How can a binder grip a surface where acidic, basic and hydrophobic side chains lie close together? Burying a charge costs energy unless it finds a partner, while hydrophobic contact depends on shape. That was the problem posed to a nanobody by a site on an HTH LytTR-type domain-containing protein from Paenibacillaceae.

The target sequence was: MAGLAVQTRDLYEDFEVERDILFFKLGSHGQVSFHGQNYNLKKRMSADEVQTLTRHASFVRLKSDCYVNAGKVSSIEDDRLYFGAKDAKSLTVSKRQQQLVRERMGR

The starting nanobody was: QVQLVESGGGLVQAGGSLRLSCTASGRIFSIGYIAWFRQAPGKERDRVSAIRWREDVEWYHDSVKGRFTISRDNAKNTVYLQMNSLKPEDTAVYYCAAKGKGVSFFDIDGFYWGQGTQVTVSS

Structure prediction before any mutation:
């Protein structure tokens, strides 16, 4: 599904996942933490919504609970994914995880 | 029309805690979400945290993540900001603000504002 975009008339959504979110993490009881450029948004989601989210083509599964937006990765250095300048958010990744992300970035 | 009254500000030493309250009255059924903003002298007003009026959706700026927790008591029409591990950089006037249904967390215009409460964190 191309994006979990909030339609402009959908007044209950806070962001467009593909456009705005760098990575998301799954928590207990359906809570999902969405990480934007300088913020974190926590939303409780149904099992069906989580399933739809985790199957989104823009996201690469790094761990059972962590999915990264490969299109937002700006660089991979020192076993970390960066989403902007060097002091921006980053994720520690294994060599295999780096390869998965590189394949999705489309170099 | 929505009226908001903040309380709970004050002077606290670094590392301390405060809990701010924001009580809403008036046309409260038109509220989409409540947000806390802060403004330090000479700075622009920055969004700190927000909570949907009737959903389990919470928003935090990275500068307060892990230290501040937003919550609500629907029976009292009140939103709280629990501020722990306070730093001198948290010193500001804190405003609660209500935004109507049909607007995003990212749209700063169109808020109903409280009068603000001063938080001062001494080093």

Every structure here, like every gain, loss or tie, was computed rather than measured. Numbering runs sequentially along each chain, without an antibody scheme, and residues belong to the binder unless assigned to the target. Each variant was made from the best design so far, called the parent sequence, and its changes were dropped unless it replaced that parent.

## Variant 1

We began in CDR3 with p.Gly102Tyr + p.Phe106Tyr. Gly102 had no lasting contact, while Phe106 rested against target Asp14, Phe15 and Tyr39. Predicted binding trailed far behind that of the parent sequence, and no reliable pose emerged. A hydroxyl may have suited that partly hydrophobic patch poorly, or the loop may have needed glycine's flexibility.

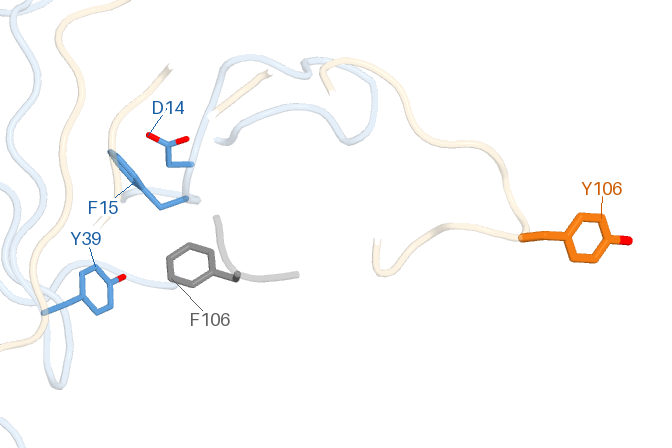
Here p.Phe106Tyr is laid onto the parent's pose, with the old side chain gray, the new one orange, and target Asp14, Phe15 and Tyr39 blue. In every panel, a dashed line is a polar contact in that particular model; some don't hold up in repeat predictions, and the text doesn't count them.

## Variant 2

Next came p.Arg52Leu + p.Gly102Ile + p.Phe105Val. Arg52, in CDR2, formed a salt bridge with target Asp14, Phe105 touched target Asp14 and Leu41, and Gly102 had no partner. Given these changes, the variant was expected to fall far short of the parent. Its placement was uncertain, but leucine could not have kept the salt bridge, a plausible cost.

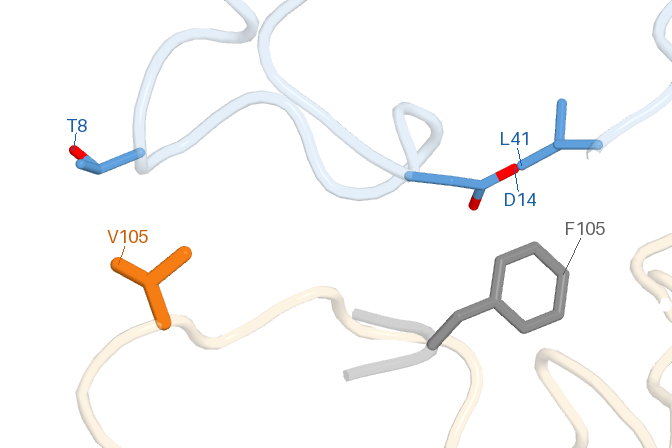
The change p.Phe105Val is overlaid on the parent's pose near target Thr8, Asp14 and Leu41.

## Variant 3

In p.Arg52Lys + p.Glu58Ile + p.Phe105Asp + p.Phe106Leu, the bridging arginine and both contacting phenylalanines changed, along with CDR2's Glu58, whose backbone paired with that of target Lys42. The prediction was strongly affinity-reducing, with no dependable pose. Placing Asp105 near target Asp14 may have caused repulsion, though four simultaneous changes left the cause open.

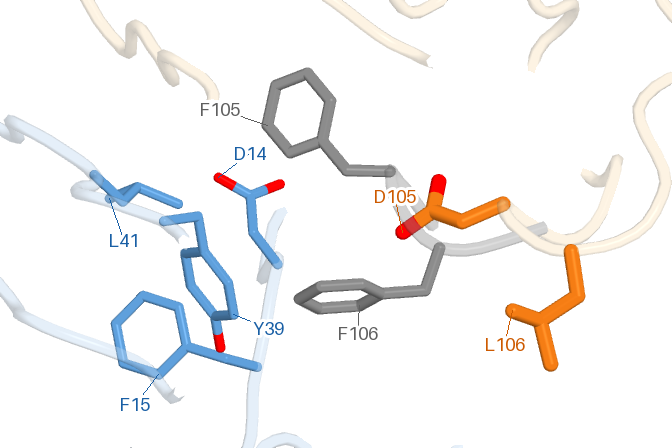
Both p.Phe106Leu and p.Phe105Asp are overlaid on the parent's pose beside target Asp14, Phe15, Tyr39 and Leu41.

## Variant 4

Then came p.Asp56Tyr + p.Phe105Ile. Asp56, in CDR2, held target Arg44 by a backbone hydrogen bond and a salt bridge, and Phe105 lay against target Asp14 and Leu41. Versus the parent, this variant was predicted to bind better, and it became the parent sequence.

Tyr56 kept the backbone bond and leaned against target Arg44, while Ile105 touched only target Asp14. An aromatic ring can pair favorably with arginine, but the gain could equally have come from a better fit at 105.

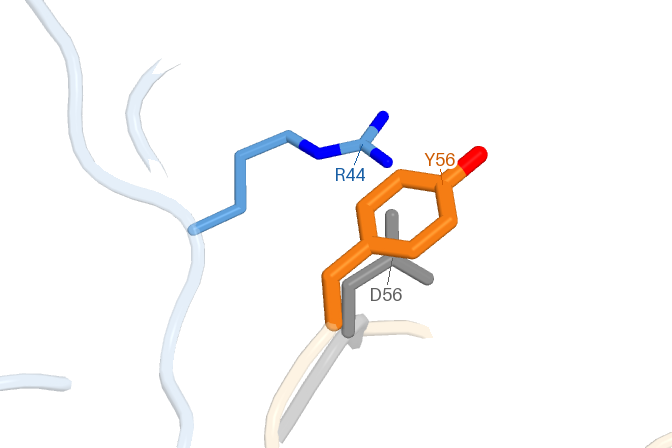
The change p.Asp56Tyr is shown beside target Arg44.

## Variant 5

The changes were p.Val57Gly + p.Glu58Arg + p.Gly102Asn + p.Phe106Met. Val57 touched target Leu41 and Lys43, and Glu58 paired with target Lys42. Gly102 now grazed target Glu13, and Phe106 met target Asp14 and Tyr39. With these changes in place, the modelled binder greatly underperformed the parent and found no convincing pose. Glycine probably sacrificed hydrophobic contact, and arginine may have been repelled by the target's basic strand.

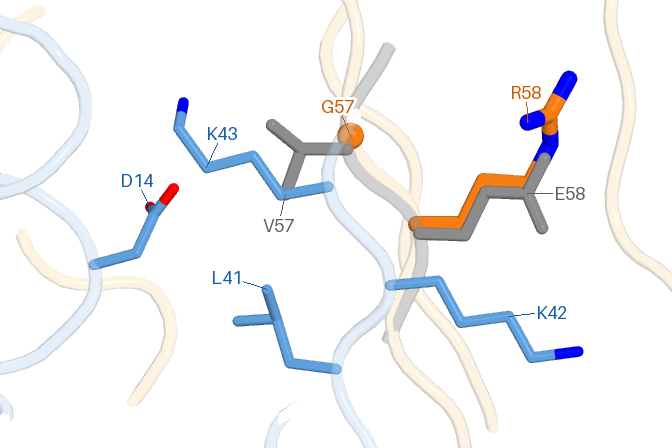
Both p.Val57Gly and p.Glu58Arg are overlaid on the parent's pose near target Asp14, Leu41, Lys42 and Lys43.

## Variant 6

Within CDR2, p.Glu55Ile + p.Val57Tyr replaced a glutamate with no stable partner and the valine against target Leu41 and Lys43. Computed binding lagged far behind the parent's. The geometry was unresolved, but tyrosine may have been too bulky for the space that valine occupied.

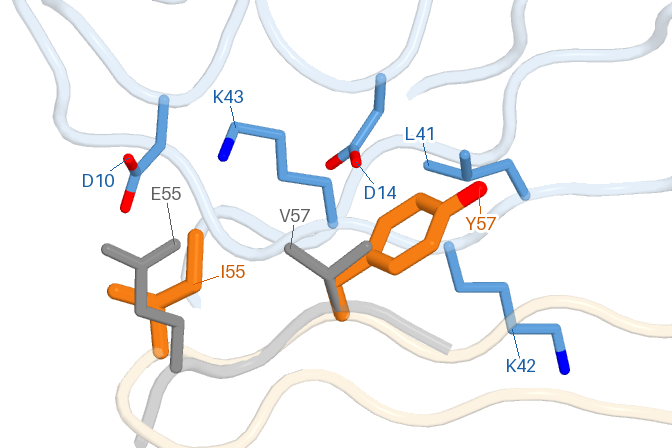
Both p.Val57Tyr and p.Glu55Ile are overlaid on the parent's pose near target Asp10, Asp14, Leu41, Lys42 and Lys43.

## Variant 7

The next set was p.Glu55Lys + p.Val57Leu + p.Val103Arg + p.Phe106Leu. Glu55 lacked a partner, Val57 touched target Leu41 and Lys43, Val103 brushed target Glu13, and Phe106 met target Asp14 and Tyr39. Given these changes, the variant was expected to surpass the parent, and all four were carried forward.

Lys55 formed a salt bridge with target Glu13, while Arg52 lost one it had made there. Leu57 added contact with target Asp14, as did the unchanged Ser104, and Arg103 grazed the same residue. Leu106 settled against target Phe15, Asp20 and Tyr39. Complementary charge and better aliphatic fit probably helped, though no change was isolated.

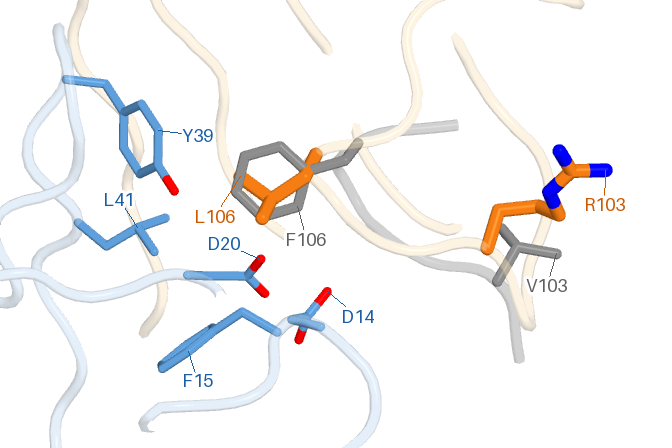
Both p.Phe106Leu and p.Val103Arg appear with target Asp14, Phe15, Asp20, Tyr39 and Leu41.

## Variant 8

In p.Tyr33Ser + p.Tyr56Asp + p.Phe111Asp, position 56 returned to aspartate. Tyr56 had held target Arg44 through packing and a backbone bond, whereas Tyr33 in CDR1 and Phe111 in CDR3 made no sustained contact. The prediction was affinity-enhancing, and this became the parent sequence.

Asp56 only skimmed target Lys42, Lys43 and Arg44, and Ser33 and Asp111 found no target partners. Leu57 gained contact with target Phe15, perhaps through a shift of the loop, but the contacts did not fully explain the improvement.

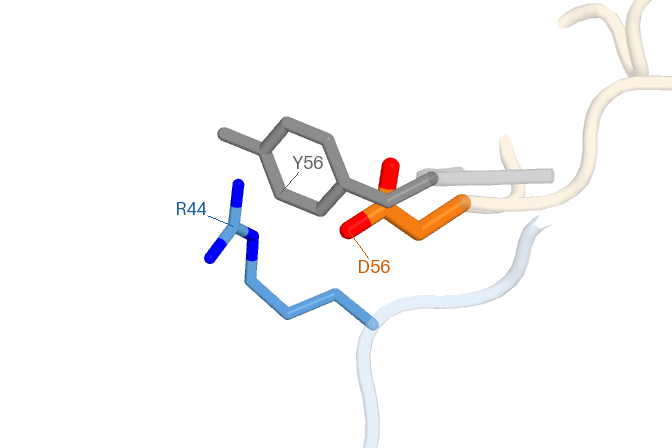
The change p.Tyr56Asp is shown beside target Arg44.

## Variant 9

We moved to p.Arg52Tyr + p.Lys55Leu + p.Leu106Tyr. Arg52 now bridged to target Glu13 and Asp14, and Lys55 to target Glu13, while Leu106 sat among target Phe15, Asp20, Tyr39 and Leu41. Versus the parent, the variant was predicted to bind far worse, without a trustworthy pose. Removing both positive charges likely left the target's acidic pair poorly matched, and tyrosine may have crowded position 106.

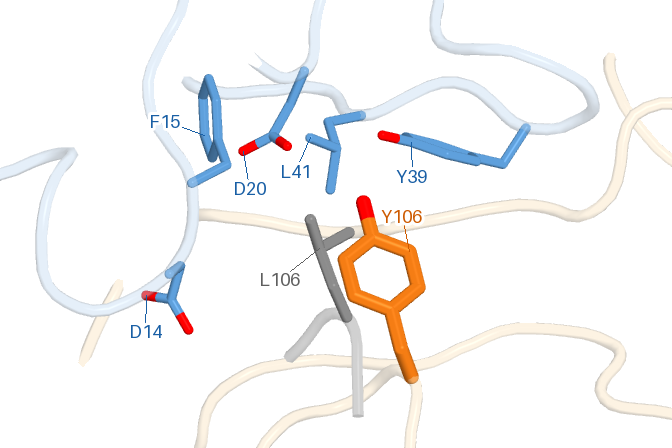
The change p.Leu106Tyr is overlaid on the parent's pose among target Asp14, Phe15, Asp20, Tyr39 and Leu41.

## Variant 10

With p.Asp56Lys + p.Leu57Ile + p.Arg103Ile, two marginal contacts changed along with Leu57, which touched target Asp14, Phe15 and Leu41. In the model, the binder appeared to underperform the parent badly and could not be placed reliably. Lys56 may have faced repulsion from the target's basic strand, or isoleucine's branching near the backbone may have spoiled the fit at 57.

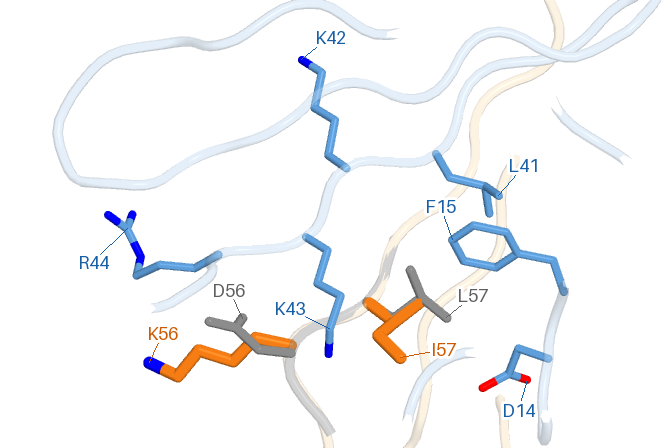
Both p.Leu57Ile and p.Asp56Lys are overlaid on the parent's pose near target Asp14, Phe15 and Leu41 through Arg44.

## Variant 11

The pair p.Asp56Asn + p.Leu106Phe altered the aspartate skimming target Lys42 through Arg44 and the leucine among target Phe15, Asp20, Tyr39 and Leu41. Predicted binding trailed the parent's by a wide margin.

Asn56 made the same faint contacts. Phe106 kept the hydrophobic partners but missed target Asp20, and Ser104 stopped packing against target Asp14. This suggested that the larger ring had displaced CDR3, although the lost charge at 56 could also have mattered.

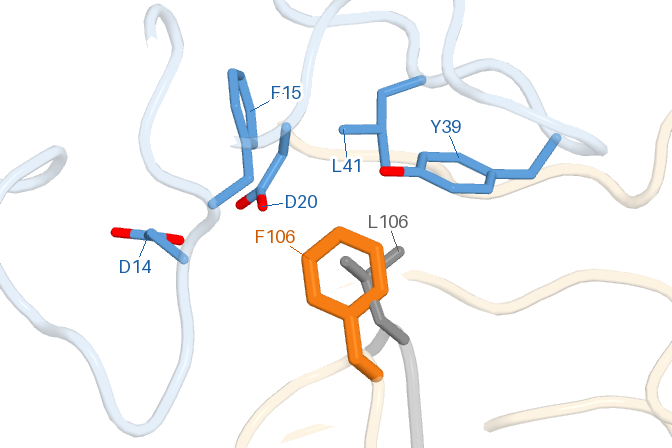
The change p.Leu106Phe appears among target Asp14, Phe15, Asp20, Tyr39 and Leu41.

## Variant 12

Three CDR3 neighbors changed in p.Ser104Gly + p.Ile105Phe + p.Leu106Gln. Ser104 and Ile105 each touched and hydrogen-bonded to target Asp14, and Leu106 filled the patch around target Phe15. Given these changes, binding was expected to fall far below the parent's. Gly104 and Gln106 had no persistent contacts, and Phe105 lay against target Tyr39 instead. The loop had apparently lost both its polar and its hydrophobic anchors.

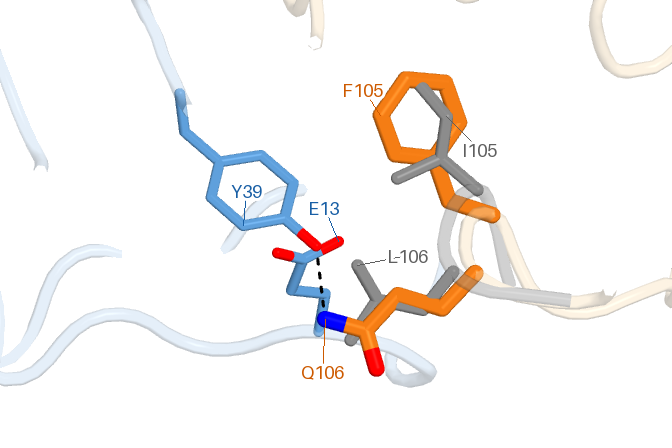
Both p.Leu106Gln and p.Ile105Phe appear near target Glu13 and Tyr39, with the parent laid onto the new pose.

## Variant 13

In p.Asp56Gly + p.Arg103Gly + p.Ile105Met, the first two residues had only grazed the target, while Ile105 held target Asp14 through packing and its own backbone. The prediction was affinity-reducing. Met105 nevertheless kept both interactions, and the glycines stayed in faint contact. The contacts offered little explanation, though extra loop flexibility may have carried a cost.

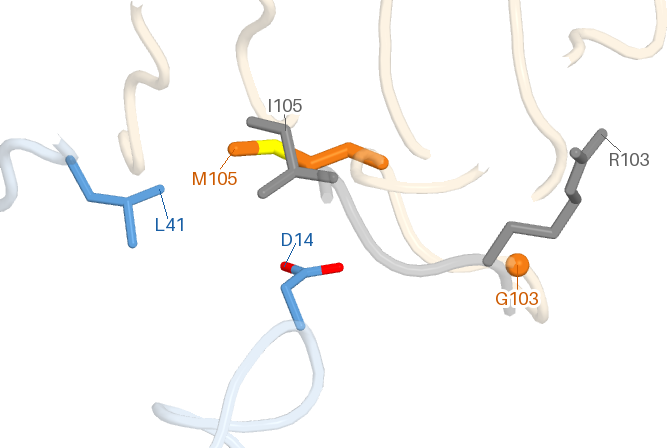
Both p.Ile105Met and p.Arg103Gly appear with target Asp14 and Leu41.

## Variant 14

The pair p.Ser104Gly + p.Leu106Gln revisited the serine bonded to target Asp14 and the leucine in the hydrophobic patch, this time sparing Ile105. Versus the parent, it was computed to bind far worse, and no clear pose formed. These two changes thus sufficed for a large predicted loss, probably by removing a hydrogen bond and setting a polar amide against nonpolar groups.

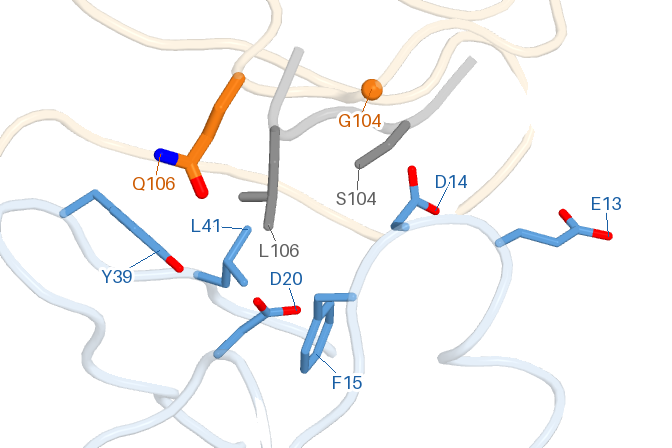
Both p.Leu106Gln and p.Ser104Gly are overlaid on the parent's pose near target Glu13, Asp14, Phe15, Asp20, Tyr39 and Leu41.

## Variant 15

Next was p.Lys55Ser + p.Glu58Ile + p.Arg103Phe + p.Ile105Thr. Lys55 bridged to target Glu13, Glu58 paired with target Lys42, and Ile105 held target Asp14, which Arg103 merely brushed. With these changes in place, the modelled binder fell well behind the parent, its position undetermined. Losing two positive charges near the target's acidic pair was one plausible cause.

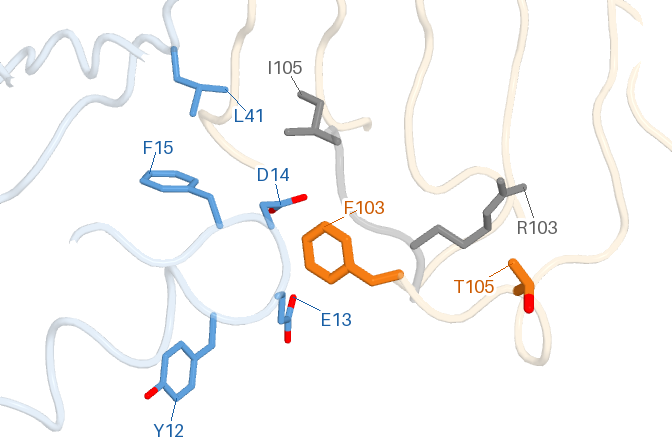
Both p.Arg103Phe and p.Ile105Thr are overlaid on the parent's pose near target Tyr12 through Phe15 and Leu41.

## Variant 16

The set p.Asp56His + p.Ser104His + p.Leu106Arg replaced the lightly engaged aspartate, the serine bonded to target Asp14, and the leucine beside target Phe15 and Tyr39. Predicted binding was far below the parent's, with no credible pose. Although target Asp20 offered arginine a possible partner, burying a long, charged side chain there probably cost too much, and histidine may have crowded position 104.

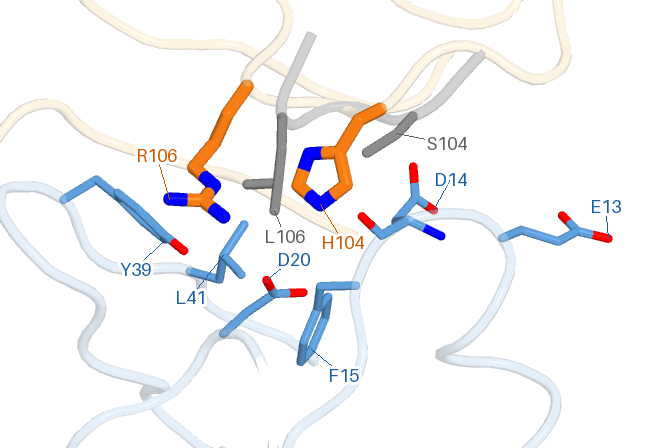
Both p.Leu106Arg and p.Ser104His are overlaid on the parent's pose near target Glu13, Asp14, Phe15, Asp20, Tyr39 and Leu41.

## Variant 17

In p.Lys55Ser + p.Leu106Phe, the lysine paired with target Glu13 changed alongside the leucine in the hydrophobic patch. Given this pair, the variant was expected to fall far short of the parent.

Ser55 found no partner, Phe106 touched target Asp14, Phe15 and Tyr39, and Ser104 no longer packed against target Asp14. The echo of variant 11 suggested that phenylalanine unsettled this loop, perhaps compounded here by the missing salt bridge.

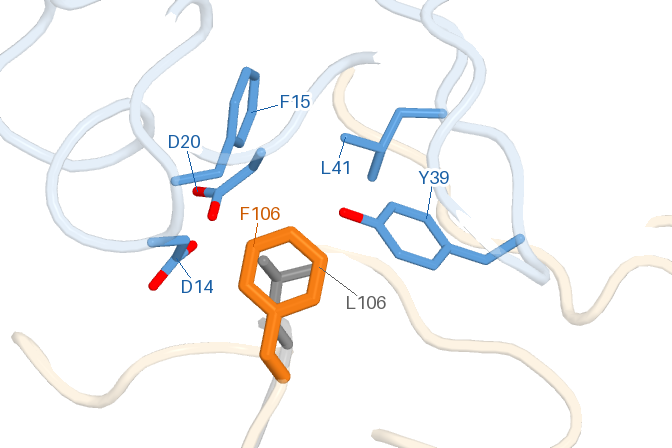
The change p.Leu106Phe is shown with target Asp14, Phe15, Asp20, Tyr39 and Leu41.

## Variant 18

In p.Ile28Thr + p.Phe29Asp + p.Arg52Lys + p.Asp109Ser, only Arg52 had steady contacts, bridging to target Glu13 and Asp14. The others lay in CDR1 and CDR3. The prediction was roughly affinity-neutral, so the parent stayed. Lys52 bridged to target Asp14 alone, and Lys55 gained a bridge to that same residue, suggesting that positive charge mattered more here than arginine's particular shape.

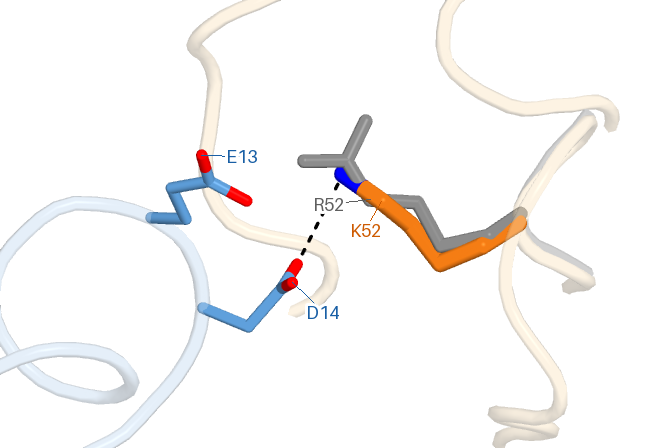
The change p.Arg52Lys appears beside target Glu13 and Asp14.

## What the predictions favored

The best design was variant 8, predicted to bind far better than the start, with a confidently modelled interface. It carried p.Tyr33Ser + p.Glu55Lys + p.Val57Leu + p.Val103Arg + p.Phe105Ile + p.Phe106Leu + p.Phe111Asp.

Its sequence was: QVQLVESGGGLVQAGGSLRLSCTASGRIFSIGSIAWFRQAPGKERDRVSAIRWRKDLEWYHDSVKGRFTISRDNAKNTVYLQMNSLKPEDTAVYYCAAKGKGRSILDIDGDYWGQGTQVTVSS

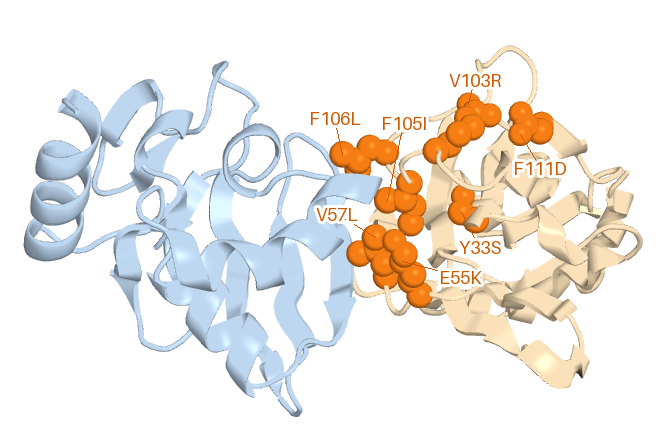
The whole complex is shown with the target pale blue, the binder pale orange, and side chains that differ from the start as orange spheres.

The predictions favored a binder that paired backbones with the target, joining Glu58, Tyr60 and Asp62 to target Lys42, Asn40 and Asn38, respectively. Trp59 lay against target Tyr39 and Leu41, Lys65 touched target Asn40, and Asp62 bridged to target Lys89. Of these binder positions, only 58 was ever varied.

They also favored positive side chains at 52 and 55, facing target Glu13 and Asp14, and leucines at 57 and 106 against the hydrophobic surface around target Phe15 and Leu41. A small hydrogen-bonding serine at 104 and an aliphatic isoleucine at 105 completed the hold on target Asp14.

Because changes always came in groups, each preference remained an inference. With that caution, the predictions argued against removing the charges at 52 and 55, putting glycine or a large ring at 57, replacing Glu58 or Ser104, or exchanging Leu106 for an aromatic, polar or charged side chain.